A small helical binder faces a mixed chemical problem on ArfX1 from Rhodymeniophycidae. The site spans helices, strands and loops, and its nonpolar side chains lie among lysines, an arginine and glutamates. Covering the nonpolar surface can release water favorably, but burying a charge without a partner is costly.

Target sequence: MGSALSACTGRPGGKDGDLPCVLLVGLDGSGTTTILYQVKHGKKLETIPTLGMNKEIVKVDGMDFELYDVGGLEKVRALWRTYSKEANGVAYVVDSSDPNRLPQAAEELKKLFFGDKKKKSLIVPDIPLLVLANKQDVADAVSIDTVAKDLELHDLPVRNYKVLPTVATDGTNLREGLKWMVDQLKLYGY

Starting binder, an 85-residue minibinder: NLSELREEEKFLKELLEKQNKNMEDFLDPVLKEKEEIREEDGEESEEAEEELEELEEMAEEVMAEFVRTELMMQQELEEVQEKLQ

Backbone model:
């Protein structure tokens, strides 16, 4: 029976590492990489461009979990689906200061949860969804109620979602959001 | 001050090492997606050929972005190291 152990190891992005994983995605410019490193290191990234594909183990409320920042450039968004197969939670970041892109953010979120005409969604049923309405320090930022409405969050196939106003550059509400995510992961048995 | 510069140096070195791993980890999902396209649509399909070309173009752009970012990080690291001397 030693072959069963070898079959359970070595898969990229799989759960065989025993840590739950949270997919951190949003349109380009929404602040996903800033959020990641603010949570991981407490540092504002001033000069390092976002690459996408940044994987960090973070600890929040006593739980270790992987936080995957995949990147939000249009051509890279195809990989959101691929990485969502291994995700135990989704953190979706929205630029609240750019309401002109809110319809595009809604379209991409719906594609992630419902798929499109070419490809089916790979999201597990009832995955917890955290929405970070980022850049709330900007004067023309739309409210979190507007974000929730325009993203049509009520229609998504999730058991629970939460929307928080965030300012990634100073860390406002980032850990509160991730504490909520940890609570959801614990309810799912992590 | 020197303490802050040494912390920045350490951080940039860690990011450079992480970038290499992220680059390696990116290629594996791309290869798996290519295999899925060939299996679902068949290698002779015009739809499969178009999807593979789009995927390869995306992969090339992402790899170019990894290279540009590595060069920027190396340049920032060198500037920090010059200030430490």
């Amino acid at each position: 029976m030693g072959s069963a152990l070898s079959a359970c190891t070595g898969r990229p992005g799989g759960k065989d590492g025993d840590l739950p994983c949270v997919l951190l995605v949003g349109l380009d410019g929404s602040g996903t990489t800033t959020i990641l490193y603010q949570v991981k290191h407490g540092k504002k990234l001033e000069t390092i461009p976002t690459l996408g594909m940044n994987k960090e183990i973070v600890k929040v409320d006593g739980m270790d979990f992987e936080l995957y920042d995949v990147g939000g450039l249009e051509k890279v968004r195809a990989l959101w689906r691929t990485y969502s197969k291994e995700a135990n939670g989704v953190a979706y970041v929205v630029d609240s200061s750019d309401p002109n892109r809110l319809p595009q953010a809604a379209e991409e979120l719906k594609k992630l949860f419902f798929g499109d005409k070419k490809k089916k969604s790979l999201i597990v049923p009832d995955i917890p969804l955290l929405v970070l309405a980022n850049k709330q320090d900007v004067a023309d930022a739309v409210s979190i109620d507007t974000v929730a409405k325009d993203l049509e969050l009520h229609d998504l196939p999730v058991r629970n979602y939460k929307v928080l106003p965030t300012v990634a550059t100073d860390g406002t509400n980032l850990r509160e959001g991730l504490k909520w995510m940890v609570d959801q992961l614990k309810l799912y048995g992590y | 001050n020197l303490s802050e510069l040494r912390e920045e140096e350490k951080f940039l070195k860690e990011l450079l090492e992480k970038q290499n791993k992220n680059m390696e980890d990116f290629l594996d999902p791309v290869l798996k997606e290519k295999e899925e396209i060939r299996e679902e649509d068949g290698e002779e399909s015009e739809e499969a050929e178009e999807e593979l070309e789009e995927l390869e173009e995306m992969a090339e752009e992402v790899m170019a972005e990894f290279v540009r970012t590595e060069l920027m990080m190396q340049q920032e690291l060198e500037e920090v190291q010059e200030k430490l001397q």

All structures and binding effects here come from computation, not measurement. Each trial is compared with the baseline, the best design so far. Substitutions are always in the binder.

## Trial 1: position 76

After p.Glu76Arg, the binder is predicted to bind tighter. The starting design has no reliably modelled binding position, so there are no earlier contacts to compare. Arg76, in helix 2, only grazes target Glu46. Reversing the charge may ease repulsion there, though so light a contact is an incomplete explanation. The variant becomes the baseline.

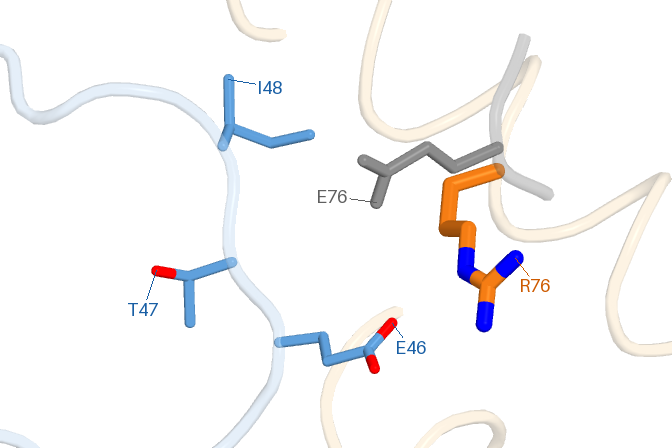
The p.Glu76Arg site with target Glu46, Thr47 and Ile48; close-ups show old side chains gray, new ones orange and target residues blue. In every panel, a dashed line is a polar contact in that particular model; only those that persist from model to model count as bonds in the text.

## Trial 2: position 7

With p.Glu7Ala, predicted affinity is retained. In helix 1, Glu7 lies against target Lys43 and forms a salt bridge with it, whereas alanine scarcely reaches it. Binder Asp25 also loses its bridge to target Lys55. Both pairs appear dispensable here, perhaps because water competes for the charges. The baseline stands.

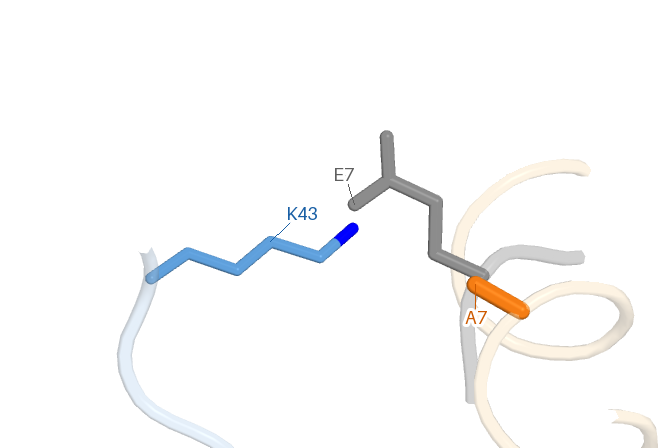
The p.Glu7Ala substitution with target Lys43.

## Trial 3: position 47

If p.Glu47Ser is made, the variant is expected to match the baseline. Neither side chain at this helix 2 position keeps a steady contact with the target, which probably explains the indifference. Glu47 stays.

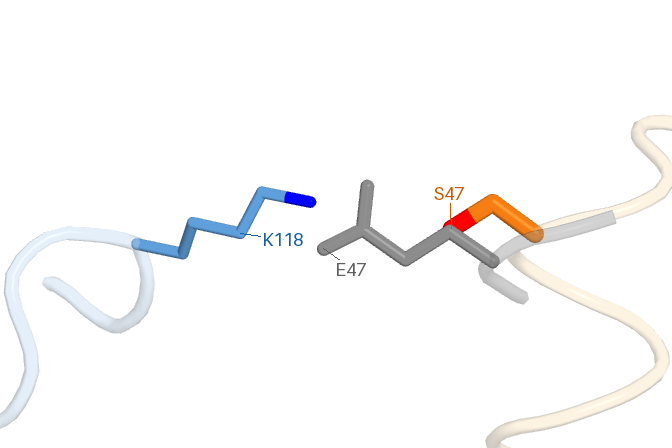
The p.Glu47Ser substitution with target Lys118.

## Trial 4: position 8

For p.Glu8Met, the prediction is no real difference. Methionine in helix 1 rests against target Glu46, removing a close approach of two negative charges. Meanwhile, the salt bridge to target Lys75 passes from binder Glu61 to Glu65, and binder Glu7 stops packing against target Lys43. Gains and losses may cancel, and Glu8 stays.

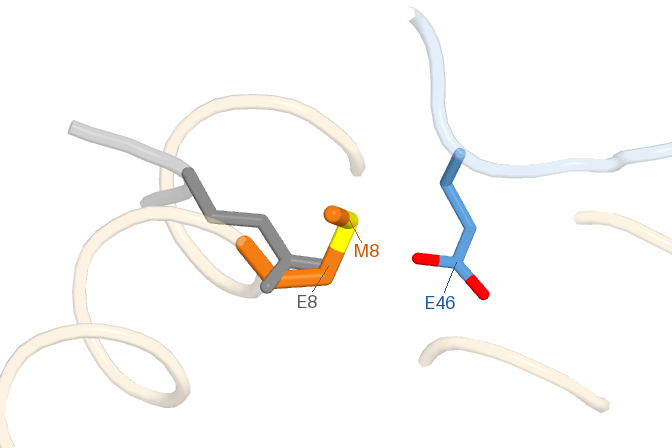
The p.Glu8Met substitution with target Glu46.

## Trial 5: position 36

After p.Glu36Tyr, the binder is predicted to bind tighter. This helix 1 position trades a salt bridge with target Lys85 for packing against target Thr82 and Leu122, whose nonpolar groups plausibly suit a broad ring. Binder Glu33 also settles against target Leu79, while binder Glu40 gains a salt bridge to target Arg81 and a hydrogen bond to the backbone of target Lys120. Tyr36 is carried forward.

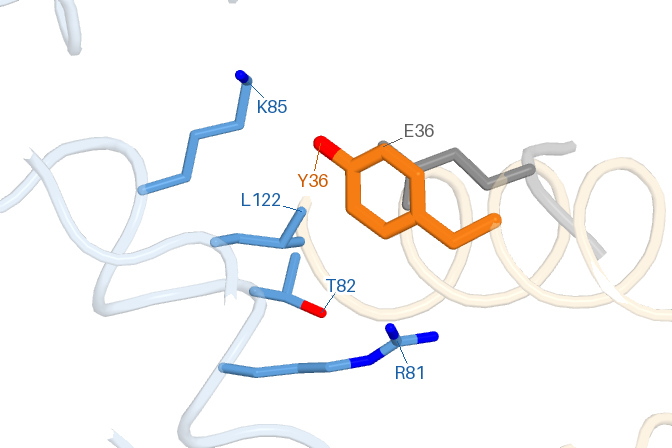
The p.Glu36Tyr substitution with target Arg81, Thr82, Lys85 and Leu122, the old binder superimposed on the new pose.

## Trial 6: positions 40 and 47

With p.Glu40Asp + p.Glu47Leu, predicted affinity falls sharply. Aspartate in helix 1, one methylene shorter than glutamate, loses the links to target Arg81 and Lys120 and only brushes target Lys118. In this baseline, binder Glu47 forms a salt bridge with that lysine, which leucine cannot replace. Binder Tyr36 also leaves target Thr82. Lost reach and lost charge may both matter, but cannot be separated. Neither substitution is kept.

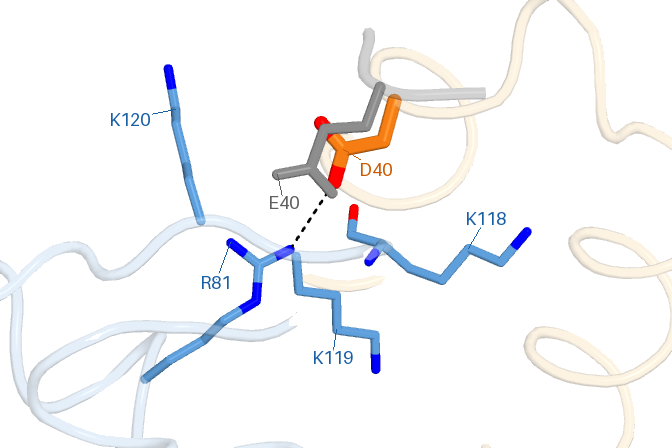
The p.Glu40Asp substitution with target Arg81, Lys118, Lys119 and Lys120.

## Trial 7: position 8

If p.Glu8Tyr is made, the baseline is expected to remain the better binder. The repulsion from target Glu46 disappears, but tyrosine finds no lasting partner. Binder Phe11 gains contact with target Ile48, while binder Glu65 and Phe66 lose target Leu51. Since methionine also removed the charge without benefit, that repulsion seems minor, and the loss may reflect shifted packing. Glu8 stays.

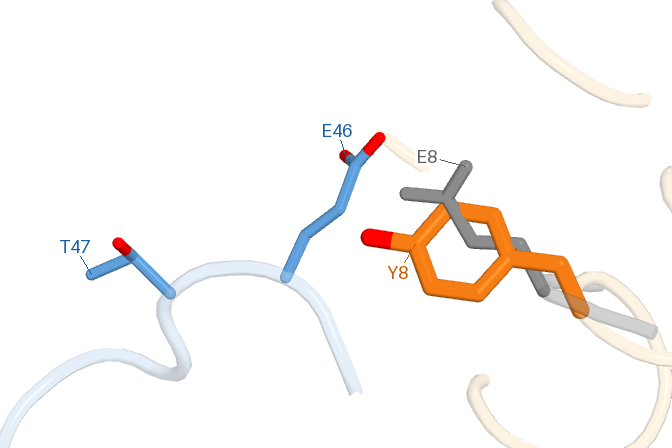
The p.Glu8Tyr substitution with target Glu46 and Thr47.

## Trial 8: positions 29 and 32

For p.Pro29Met + p.Lys32Tyr, the prediction is weaker binding. In helix 1, methionine covers target Thr82 and Tyr83 as proline did, and tyrosine lies against target Thr82 and Lys85 where lysine made little contact. However, binder Tyr36 loses Thr82, and binder Glu40 loses its bridge to target Arg81. The added bulk may displace these neighbors, though neither substitution can be blamed alone. Both are dropped.

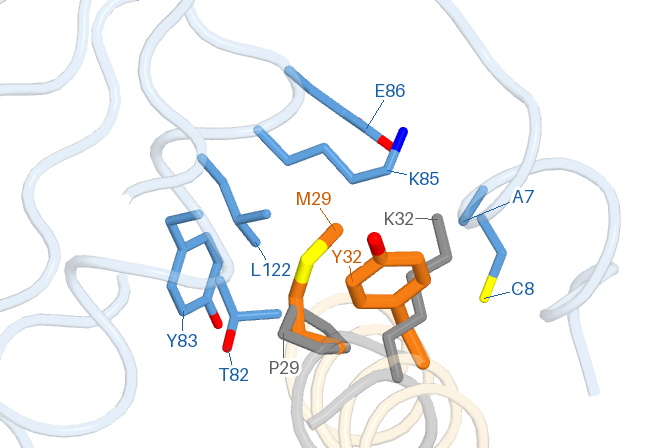
The p.Pro29Met + p.Lys32Tyr substitutions with target residues including Thr82, Tyr83 and Lys85.

## Trial 9: position 29

After p.Pro29Gly, the binder is expected to bind tighter. Proline's packing on target Thr82 and Tyr83 gives way to glancing contacts with these residues and target Leu79, and binder Glu51 loses a bridge to target Lys118. The contacts do not explain the gain. Removing the rigid ring may let helix 1 seat more comfortably. Gly29 joins the baseline.

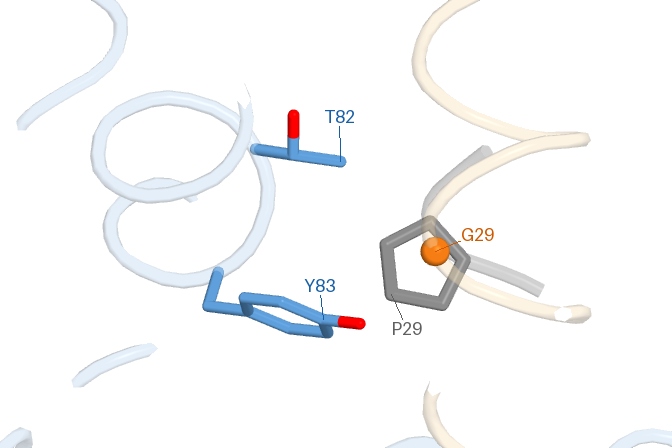
The p.Pro29Gly substitution with target Thr82 and Tyr83.

## Trial 10: position 65

With p.Glu65Asn, predicted affinity is essentially unchanged. Both side chains pack from helix 2 against target Leu51, a contact that should need no negative charge. The baseline keeps Glu65.

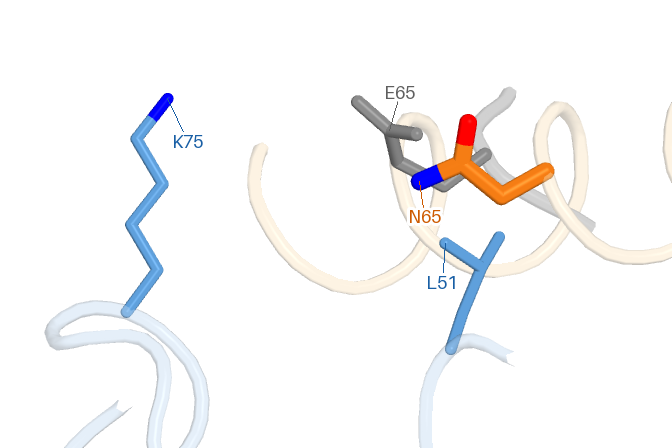
The p.Glu65Asn substitution with target Leu51 and Lys75.

## Trial 11: position 65

If p.Glu65Val is made, the variant is expected to fall behind the baseline. Valine still meets target Leu51, and binder Leu15 gains target Ile48, so the contacts give no clear cause. Unlike glutamate and asparagine, valine branches at its beta carbon, which may fit this helical position poorly. It is not kept.

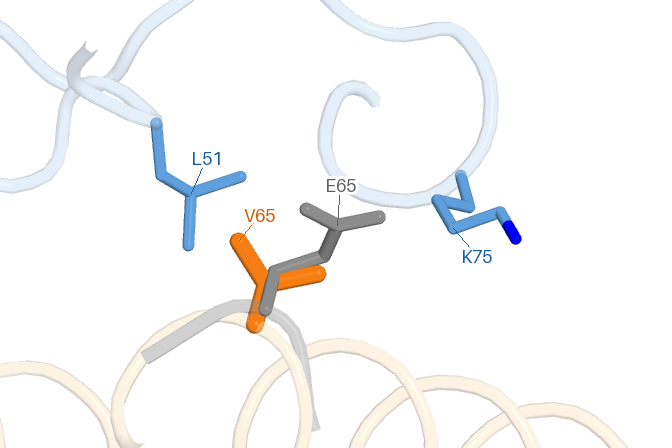
The p.Glu65Val substitution with target Leu51 and Lys75.

## Trial 12: position 33

For p.Glu33Leu, the prediction is much weaker binding. From helix 1, Glu33 packs against target Leu79 and Thr82, hydrogen bonds to Thr82, and forms salt bridges with target Arg81 and Lys119. Leucine offers only packing, on target Ala78 and Leu79. Binder Glu40 and Asp41 take up Lys119, but Glu40 loses its bond to the target backbone. The polar network appears hard to replace, and Glu33 stays.

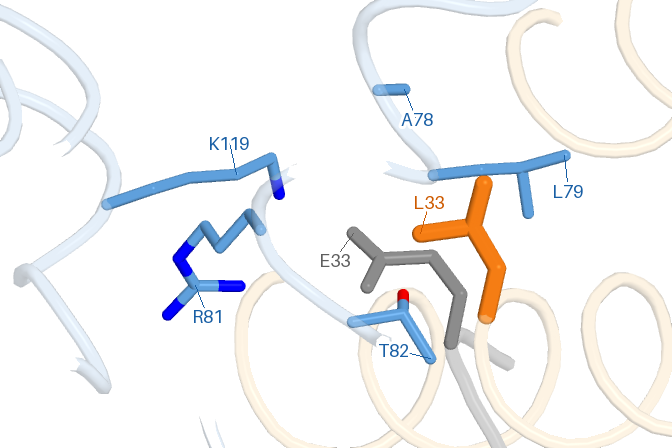
The p.Glu33Leu substitution with target Ala78, Leu79, Arg81, Thr82 and Lys119.

## Trial 13: positions 15 and 65

After p.Leu15Arg + p.Glu65Asn, the binder is predicted to bind tighter. Leu15, in helix 1, only skims target Tyr37 and Thr47, whereas the longer arginine both packs against Tyr37 and hydrogen bonds to it. Asn65 preserves the contact with target Leu51. Because p.Glu65Asn alone was neutral on the same baseline, arginine probably supplies the gain. Both are carried forward.

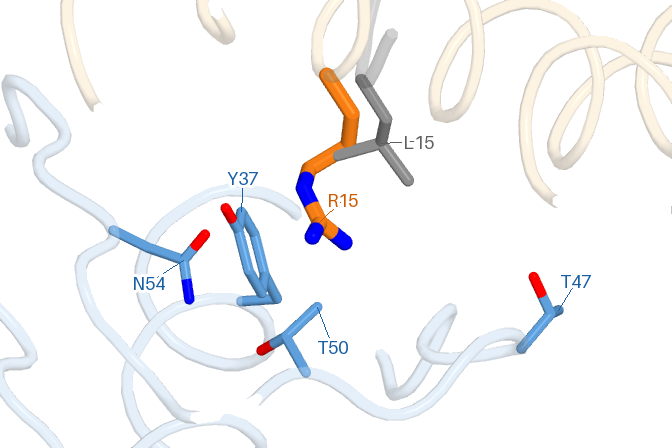
The p.Leu15Arg substitution with target Tyr37, Thr47, Thr50 and Asn54.

## Trial 14: position 14

With p.Glu14Asp, predicted affinity holds steady. This helix 1 position gives up a faint contact with target His41 and places its charge near target Glu56. Binder Lys32 also loses its bridge to target Glu86. These changes look unfavorable but seem to cost little. The baseline stands.

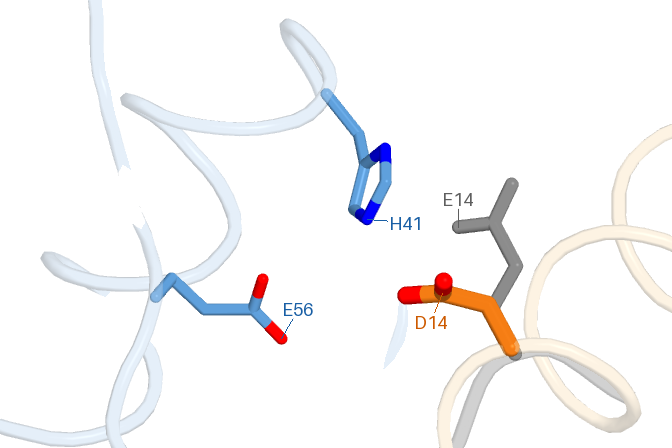
The p.Glu14Asp substitution with target His41 and Glu56.

## Trial 15: positions 8 and 26

If p.Glu8Ile + p.Phe26Tyr is introduced, the baseline is expected to bind better. Glu8 has no steady contact in this baseline, and isoleucine just reaches target Leu45. Further along helix 1, Tyr26 keeps phenylalanine's packing on target Met53 and Leu79 but loses the hydrogen bond from its backbone to target Tyr83. The hydroxyl may suit this nonpolar patch poorly, although isoleucine could also be responsible. Neither is kept.

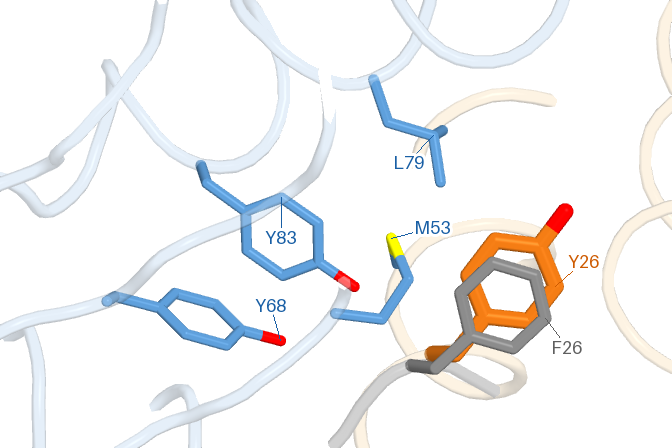
The p.Phe26Tyr substitution with target Met53, Tyr68, Leu79 and Tyr83.

## Trial 16: position 66

For p.Phe66Tyr, the prediction is comparable binding. Phe66, in helix 2, packs against target Met53, while tyrosine lies on target Gly52 and hydrogen bonds to the Met53 backbone. Among other shifts, binder Phe26 loses its contacts with target Met53 and Tyr83, and binder Met73 leaves target Ile48. These losses may offset the new bond. Phe66 stays.

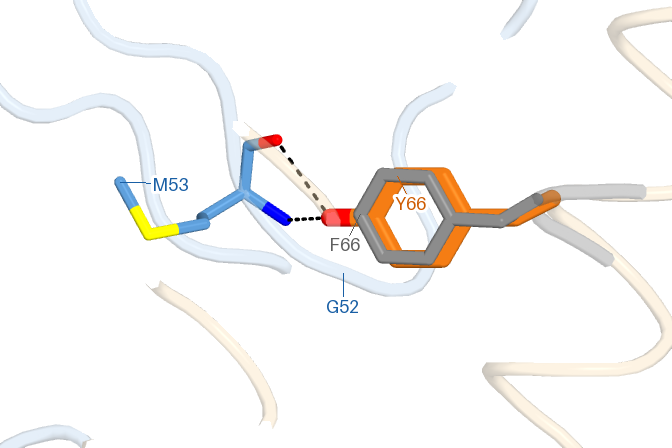
The p.Phe66Tyr substitution with target Gly52 and Met53.

## Trial 17: position 36

After p.Tyr36Met, the binder is predicted to bind more loosely. Methionine keeps target Thr82 and Leu122 but exchanges target Lys85 for Arg81, and binder Glu40 loses its hydrogen bond to target Lys120. Since tyrosine is predicted to outperform both glutamate and methionine, its rigid ring may matter more than nonpolar character alone. Tyr36 stays.

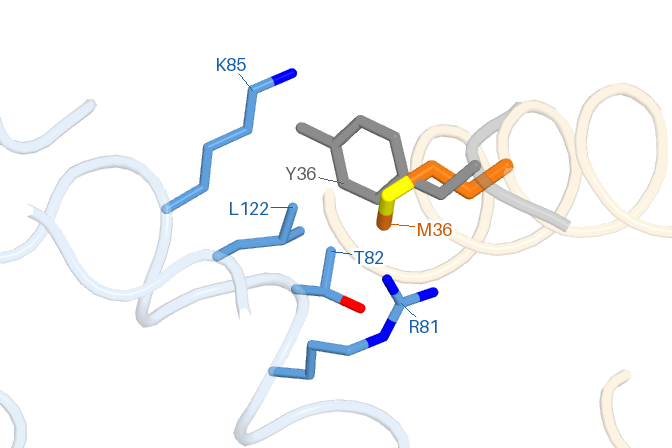
The p.Tyr36Met substitution with target Arg81, Thr82, Lys85 and Leu122.

## Trial 18: positions 33 and 36

With p.Glu33Leu + p.Tyr36Met, predicted affinity drops steeply. Leu33 again forfeits the polar links to target Arg81, Thr82 and Lys119, and Met36 makes only marginal contacts. Three other binder carboxylates pair with Lys119, apparently without compensating, and binder Phe26 and Glu40 lose hydrogen bonds. Each substitution was unfavorable alone, so both probably contribute. The baseline stands.

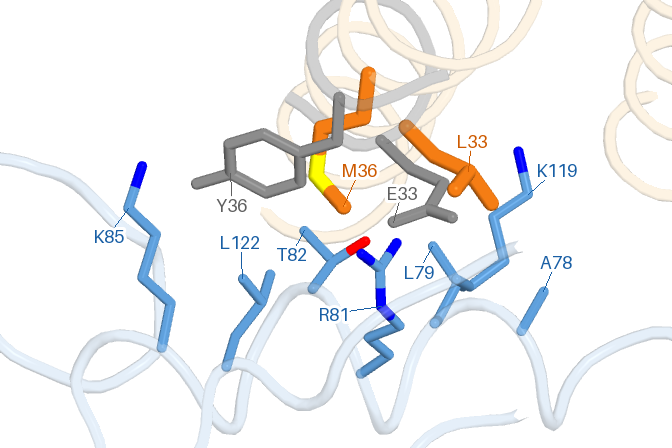
The p.Glu33Leu + p.Tyr36Met substitutions with target Ala78, Leu79, Arg81, Thr82, Lys85, Lys119 and Leu122.

## What the target favors

The best design comes from trial 13 and carries p.Leu15Arg + p.Pro29Gly + p.Glu36Tyr + p.Glu65Asn + p.Glu76Arg. It is predicted to bind far better than the starting design, with a confidently modelled interface.

Final binder: NLSELREEEKFLKERLEKQNKNMEDFLDGVLKEKEYIREEDGEESEEAEEELEELEEMAEEVMANFVRTELMMQQRLEEVQEKLQ

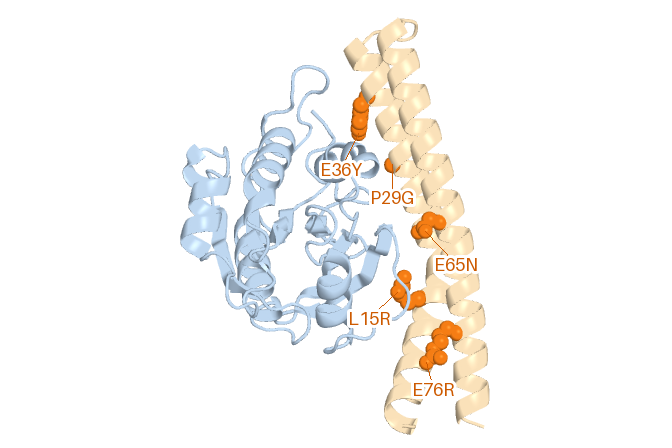
The final complex, with the target pale blue, the binder pale orange and side chains that differ from the start as orange spheres.

The predictions favor a helix 1 with glutamate at 33, reaching target Arg81, Thr82 and Lys119, and tyrosine at 36, covering target Thr82, Lys85 and Leu122. They also favor glycine over proline at 29, arginine at 15 against target Tyr37, and arginine over glutamate at 76 in helix 2. Binder Glu40, which links target Arg81 and Lys120, and Phe26, on target Met53 and Leu79, look worth preserving, though each was changed only as part of a pair.

Further modelled packing comes from binder Phe11 on target Tyr37, His41 and Leu45, binder Met58 on target Lys75, Val76 and Leu79, and binder Met72 and Met73 on target Ile48, none tested by substitution. Binder position 65 accepts glutamate or asparagine, and 66 either phenylalanine or tyrosine.

The predictions disfavor leucine at 33, methionine at 36, valine at 65, tyrosine at 8, and added bulk at 29 and 32 together. Above all, they argue against trading a charged side chain with several partners for nonpolar packing alone.